Side-chain replacements in a minibinder against a DUF4158 domain

The target, a DUF4158 domain-containing protein from Actinomycetes, poses a problem of mixed chemistry. Its helices and loops set aromatic and aliphatic side chains among charged groups and exposed backbone. A binder has to cover the greasy parts without burying polar groups that have no partner. All structures and binding outcomes here are computed, and none comes from an experiment.

Target sequence: MARTPLDLDELVEHWTLLKDEQGLVSGKRGATRLGFAVVLKFYTQYGRCPRNRAELPGEAVEFVARQVQVPASELDLYDWTGRTVEYLRA

Starting binder, a helical minibinder of 93 residues: ELSREELIDELLSEGYRRARMLLEESFRRNPNIRLSDFLELIYEGFAEDLYYLVEELEPEASEEERERRFERLMRSFLDSVAFLFNEIYEERQ

Predicted starting complex, target first:
């Protein structure tokens, strides 16, 4: 076994959507809802977005998936490439 | 009763408050956070709300006119968030 699973205290501390974070998620559905939420919580911990899905612990994905009521398997459909940079260049 | 401009201002003010709270939480956990990734998150989390509000409030405008209004508002908003990021970053130095 290469890694120790996340315990509940770590999940609650780092992977719980806060009230203001729920506002950012609320209009999203399916893969976008789950993917955004997981990326958001990763950002709050590490100060950057994840580079790929492998950086996301399976336990954390499952924990966030329950909060947003989207099956964890939907993460496979999330578009990781984003398009926000185009607006920033203008 | 709120005017069109007041409704947009209210949404932008709430978005700014959410961005501030997220930024403060992120800095608390990690002193080295990336502005570009933060702005991408804020855009992704907020763009649909703003887009649909503009669409609702300007039904007579063409799609192109609504897109231009949306882009100006979003850019102004993200510039404000970027300024906030830099202020908080400098305060922590």
């Amino acid at each position: 076994m290469a890694r120790t699973p996340l315990d509940l205290d770590e999940l609650v501390e780092h992977w719980t959507l806060l009230k203001d974070e729920q506002g950012l998620v609320s209009g999203k559905r399916g893969a976008t809802r789950l993917g955004f939420a997981v990326v958001l919580k990763f950002y709050t911990q590490y100060g950057r977005c994840p580079r790929n899905r492998a950086e996301l612990p399976g336990e954390a994905v499952e924990f966030v998936a329950r909060q947003v009521q989207v099956p964890a398997s939907e993460l496979d459909l999330y578009d990781w490439t984003g398009r926000t940079v185009e607006y920033l260049r203008a | 009763e709120l005017s069109r401009e007041e409704l947009i201002d209210e949404l932008l003010s709430e978005g700014y408050r959410r961005a501030r709270m997220l930024l403060e939480e992120s800095f608390r956990r990690n002193p080295n956070i990336r502005l570009s990734d933060f702005l991408e998150l804020i855009y992704e989390g907020f763009a649909e709300d703003l887009y649909y509000l503009v669409e609702e409030l300007e039904p007579e405008a063409s799609e192109e006119e609504r897109e231009r209004r949306f882009e100006r508002l979003m850019r102004s908003f993200l510039d404000s968030v970027a300024f906030l990021f830099n202020e908080i970053y400098e305060e922590r130095q």

Each mutant carries one replacement in the binder and is compared with the reference, the best design so far, which is initially the starting binder.

Mutant 1. L to W at position 22, in the first helix, is predicted to be damaging. The leucine rests against target L40, while tryptophan also reaches target L24 and Y43. However, binder L41 loses its own contact with L40, so the larger ring may gain surface at a neighbor's expense.

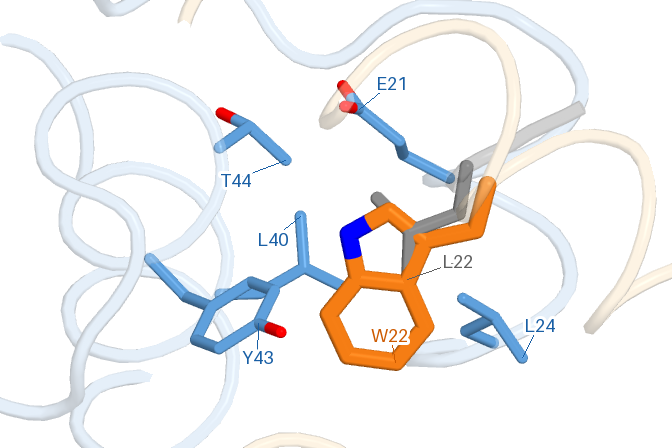
L to W at position 22 near target L24, L40 and Y43, with the old side chain gray, the new one orange and target residues blue. Here and below, any dashes link polar atoms that lie close in one sampled model; only those that persist from model to model count as bonds in the text.

Mutant 2. F to A at position 38, in the second helix, is predicted to be severely damaging. The phenylalanine lies against target Y43, and with alanine no reliable binding arrangement emerges. Removing the ring probably costs hydrophobic packing, either at the interface or within the binder.

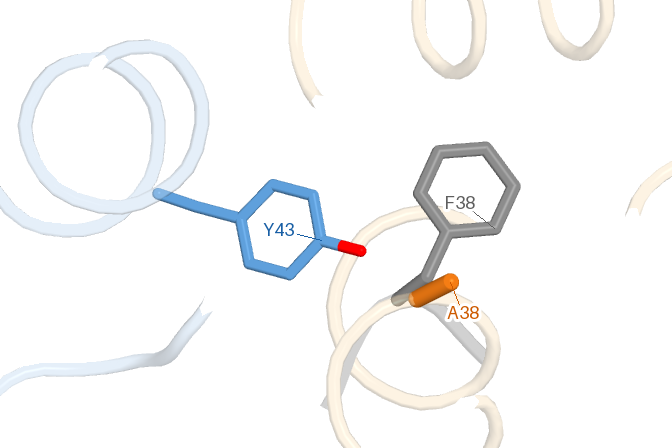
F to A at position 38, overlaid on the reference pose beside target Y43.

Mutant 3. For L to V at position 41, the prediction is heavy damage. This second-helix leucine sits among target F36, V39, L40, Y43 and C49, a largely nonpolar pocket. The mutant cannot be docked with confidence. Valine is shorter and branches next to the backbone, so it probably underfills the space and suits the helix less well.

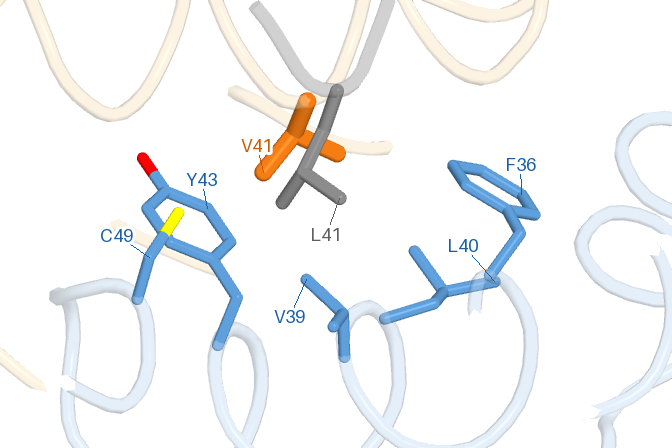
V in place of L at position 41, with target F36, V39, L40, Y43 and C49.

Mutant 4. L to Y at position 39 is also predicted to be highly damaging. Leucine here, in the second helix, meets target L88 in a simple aliphatic contact. Tyrosine gives no dependable complex, perhaps because its rigid ring and hydroxyl need more room than is available.

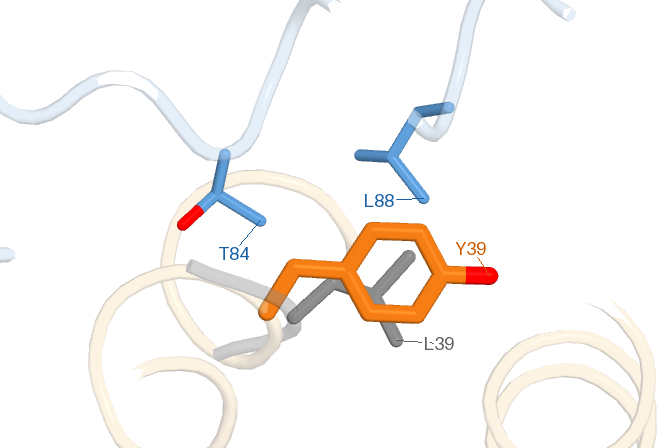
L to Y at position 39, laid onto the reference pose near target T84 and L88.

Mutant 5. L to K at position 41 is expected to do severe damage. The leucine's packing around target F36, L40 and Y43 gives way to a complex that cannot be modelled reliably. Lysine has a greasy stem, but burying its charged tip in this pocket would likely be costly.

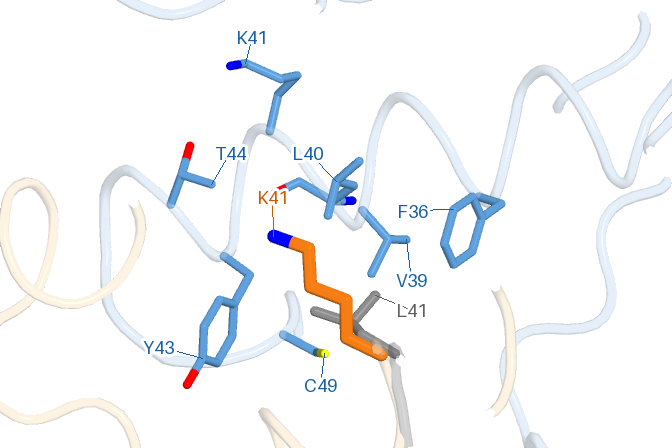
L to K at position 41, overlaid on the reference pose among target F36, V39, L40, Y43 and C49.

Mutant 6. E to K at position 40, in the second helix, is predicted to be very damaging. The glutamate leans on target T84, and the lysine mutant has no trustworthy pose. No salt bridge is lost, so the contacts leave the penalty unexplained, though the charge reversal may contribute.

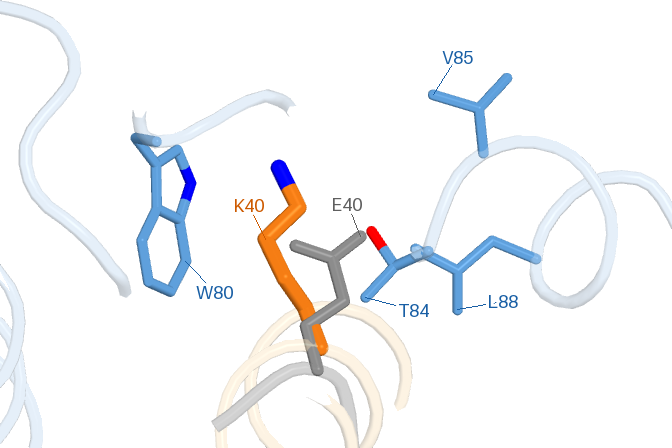
E to K at position 40, with target W80, T84, V85 and L88.

Mutant 7. E to K at position 71, in the third helix, is predicted to be tolerated, with no net change. Both side chains lie against target Y87, suggesting that charge matters little here. Elsewhere, binder E48 gains a hydrogen bond to target T32, binder D49 forms a salt bridge with target K28, and binder R29 is no longer close to the like-charged target K41. Binder F38 and E44 lose some packing. The reference stays.

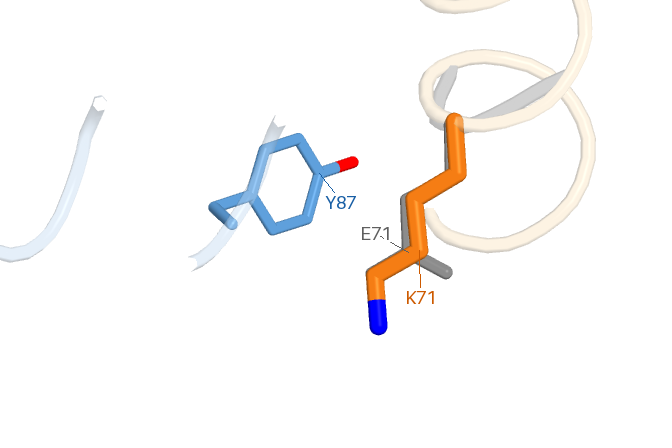
E to K at position 71 beside target Y87, with the old binder laid onto the new pose.

Mutant 8. E to H at position 44, in the second helix, is predicted to be strongly advantageous. The glutamate touches target F36, hydrogen-bonds to target Y78 and uses its backbone to bond with target K28. Histidine loses that backbone bond but keeps the others, and it adds packing against target V39, C49 and Y78. A largely neutral ring that can still hydrogen-bond plausibly suits this nonpolar recess better than a carboxylate.

The binder also shifts, bringing its Y43 against target R83. Its E48 and D49 pair with target T32 and K28, but they did so in mutant 7 without net benefit, which points toward the histidine's own fit. This mutant becomes the reference.

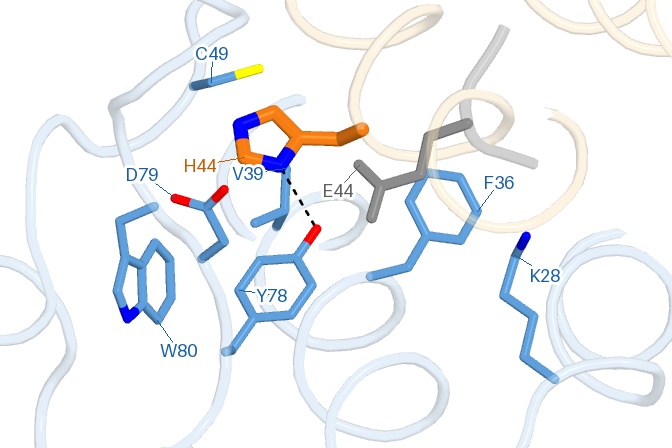
E to H at position 44, with target K28, F36, V39, C49 and Y78.

Mutant 9. Large damage is predicted for R to W at position 18, in the first helix. In the new reference, arginine lies along target L24 and hydrogen-bonds to its backbone. Tryptophan keeps that bond but packs against target F36 instead. This exchange hardly explains so large a penalty, although a flexible, charged side chain may fit here more easily.

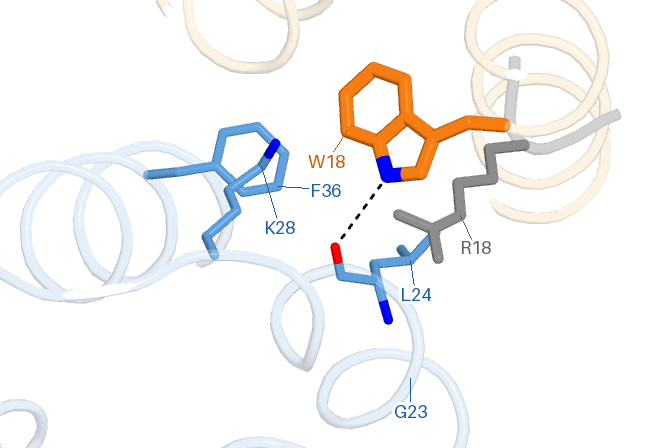
R to W at position 18, with target G23, L24, K28 and F36.

Mutant 10. L to M at position 41 is predicted to be damaging, though less so than valine or lysine. Leucine now contacts target F36, L40 and Y43, and methionine extends to V39 and C49 as well. Meanwhile, binder L22 loses target L24, binder H44 loses target F36, and binder E67 loses its salt bridge to target R83. The longer chain seems to fill the pocket while unsettling the surrounding interface.

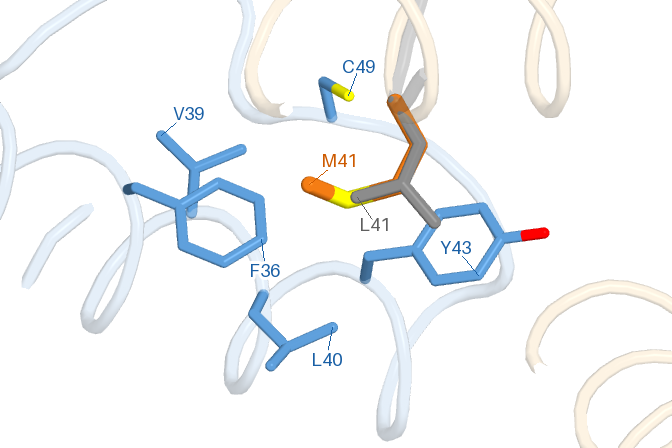
M in place of L at position 41, among target F36, V39, L40, Y43 and C49.

Mutant 11. E to D at position 67, in the third helix, is predicted to be tolerated without improving on the reference. Either acid forms a salt bridge with target R83, whose flexible side chain can presumably accommodate the shorter partner.

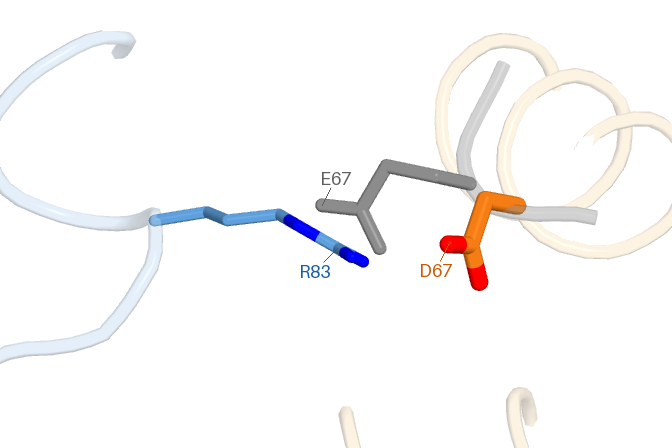
E to D at position 67, next to target R83.

Mutant 12. L to T at position 41 is computed to be severely damaging. Where leucine packs against target F36, L40 and Y43, threonine yields no convincing complex. It shares valine's short, branched shape and adds a hydroxyl. Together, the replacements here suggest that the pocket needs both leucine's shape and its nonpolar character.

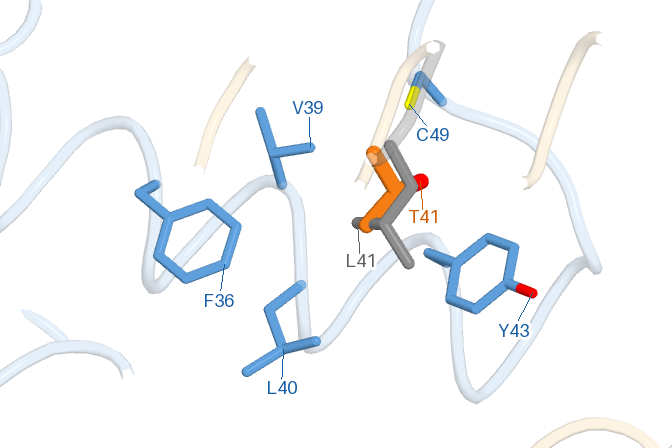
L to T at position 41, with target F36, V39, L40, Y43 and C49.

Mutant 13. N to F at position 30, in the loop after the first helix, is predicted to be advantageous. The asparagine has no persistent target contact in the reference. Phenylalanine spreads across target T44, Q45, Y46 and G47, where a helix ends, and binder I33 gains packing against target Y43 and G47. The flat ring probably covers unused surface and helps seat the loop. This mutant, which retains H44, becomes the reference.

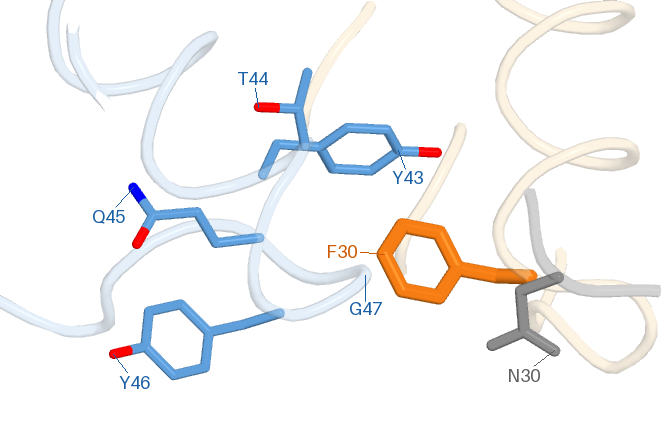
N to F at position 30, beside target Y43, T44, Q45, Y46 and G47.

Mutant 14. Y to D at position 43 of the binder's second helix is predicted to be heavily damaging. The tyrosine packs against target R83, T84 and Y87, whereas aspartate only grazes R83. The binder shifts, and its R18, M21 and L22 all lose their packing on target L24. Binder F83 picks up target D20 and L24, but binder E87 comes near the like-charged D20. A small acid apparently cannot replace the broad ring, even beside an arginine.

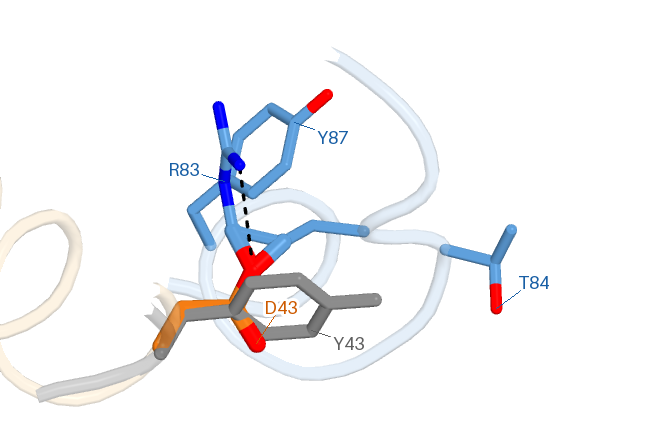
Y to D at binder position 43, with target R83, T84 and Y87.

Mutant 15. A to S at position 61, in a loop, is predicted to be tolerated and neutral. Neither residue makes a lasting contact with the target, and the reference is unchanged.

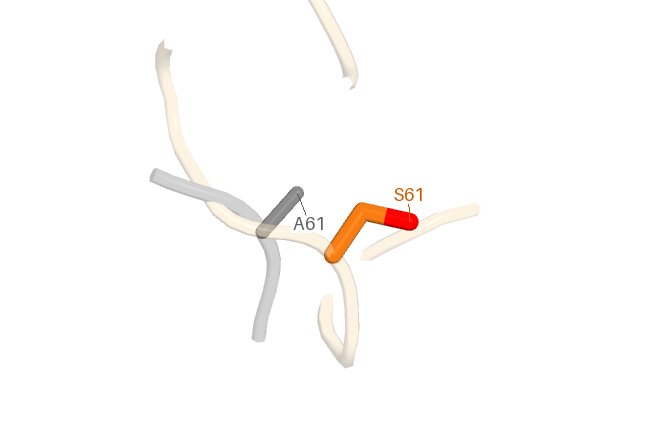
A to S at position 61, with no target residue near enough to draw.

Mutant 16. Y to M at position 51 leaves predicted binding about the same. This tolerated replacement is in the second helix, but neither side chain steadily engages the target, so there is little at the interface to gain or lose.

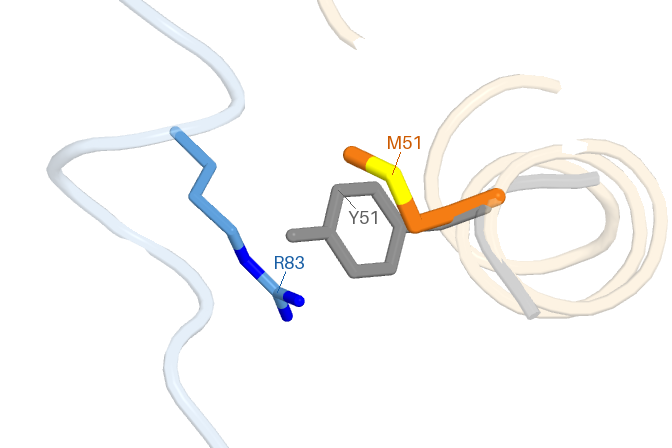
Y to M at position 51, shown with target R83.

Mutant 17. R to K at position 29, in the first helix, is expected to be tolerated, with no advantage over the reference. Both residues hydrogen-bond to the backbone of target T44, so either long, basic donor seems sufficient.

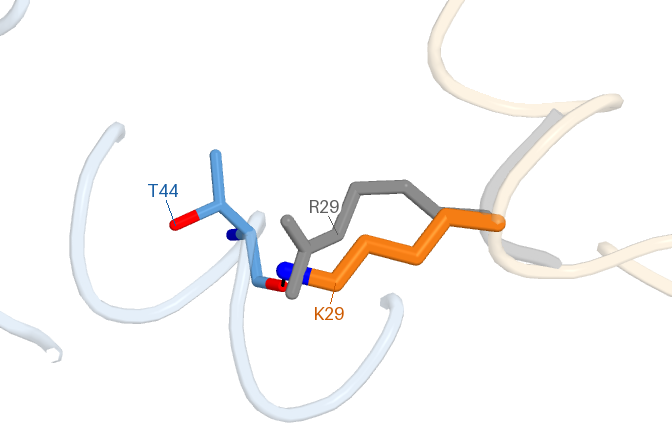
R to K at position 29, beside target T44.

Mutant 18. L to I at position 78, in the third helix, is predicted to be tolerated, with little overall change. Both isomers pack against target Y87. Binder Y43 gains a hydrogen bond to the backbone of target R83, but this brings no clear benefit, and the replacement is not kept.

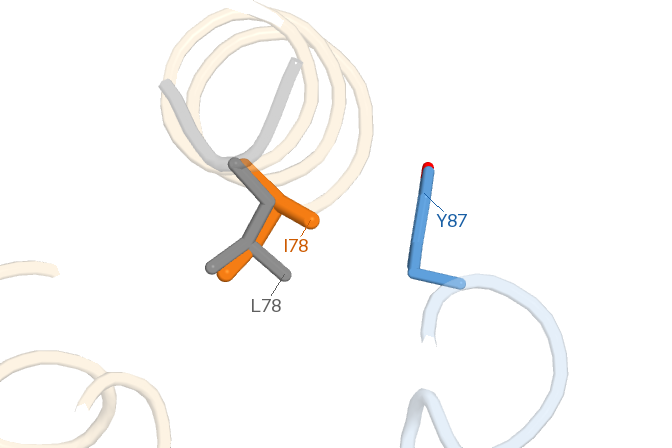
L to I at position 78, against target Y87.

The best design is mutant 13, which combines E to H at position 44 with N to F at position 30. It is predicted to bind far better than the starting binder, and its interface is modelled with confidence.

Final sequence: ELSREELIDELLSEGYRRARMLLEESFRRFPNIRLSDFLELIYHGFAEDLYYLVEELEPEASEEERERRFERLMRSFLDSVAFLFNEIYEERQ

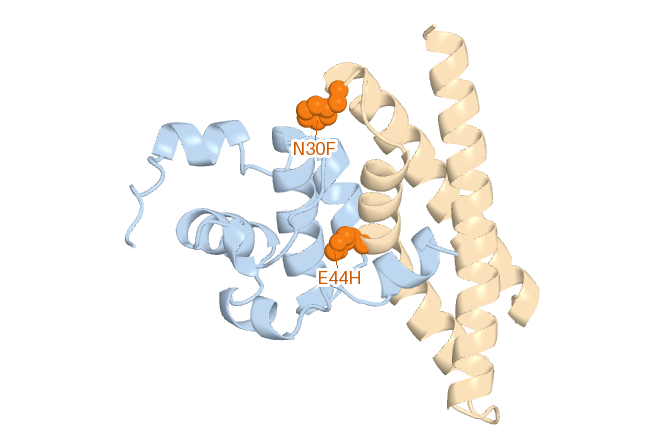
The final complex, with the target pale blue, the binder pale orange and the side chains that differ from the start as orange spheres.

The predictions favor a binder whose second helix carries the center of the interface. It needs leucine at 41 for the pocket around target F36, L40 and Y43, histidine at 44 to pack and hydrogen-bond at target Y78, and tyrosine at 43 to cover target R83, T84 and Y87. Phenylalanine at loop position 30 extends the contact across target T44 to G47. Binder R18, L22, F38, L39 and E40 are best retained, although only one alternative was examined for each. The predictions allow either basic residue at 29, either acid at 67, glutamate or lysine at 71, and leucine or isoleucine at 78.

The modelled outcomes argue against shorter, longer or polar side chains at 41, loss of the rings at 38 and 43, a positive charge at 40, and bulky aromatics at 18, 22 and 39. They favor added contact where it leaves the neighboring packing largely intact.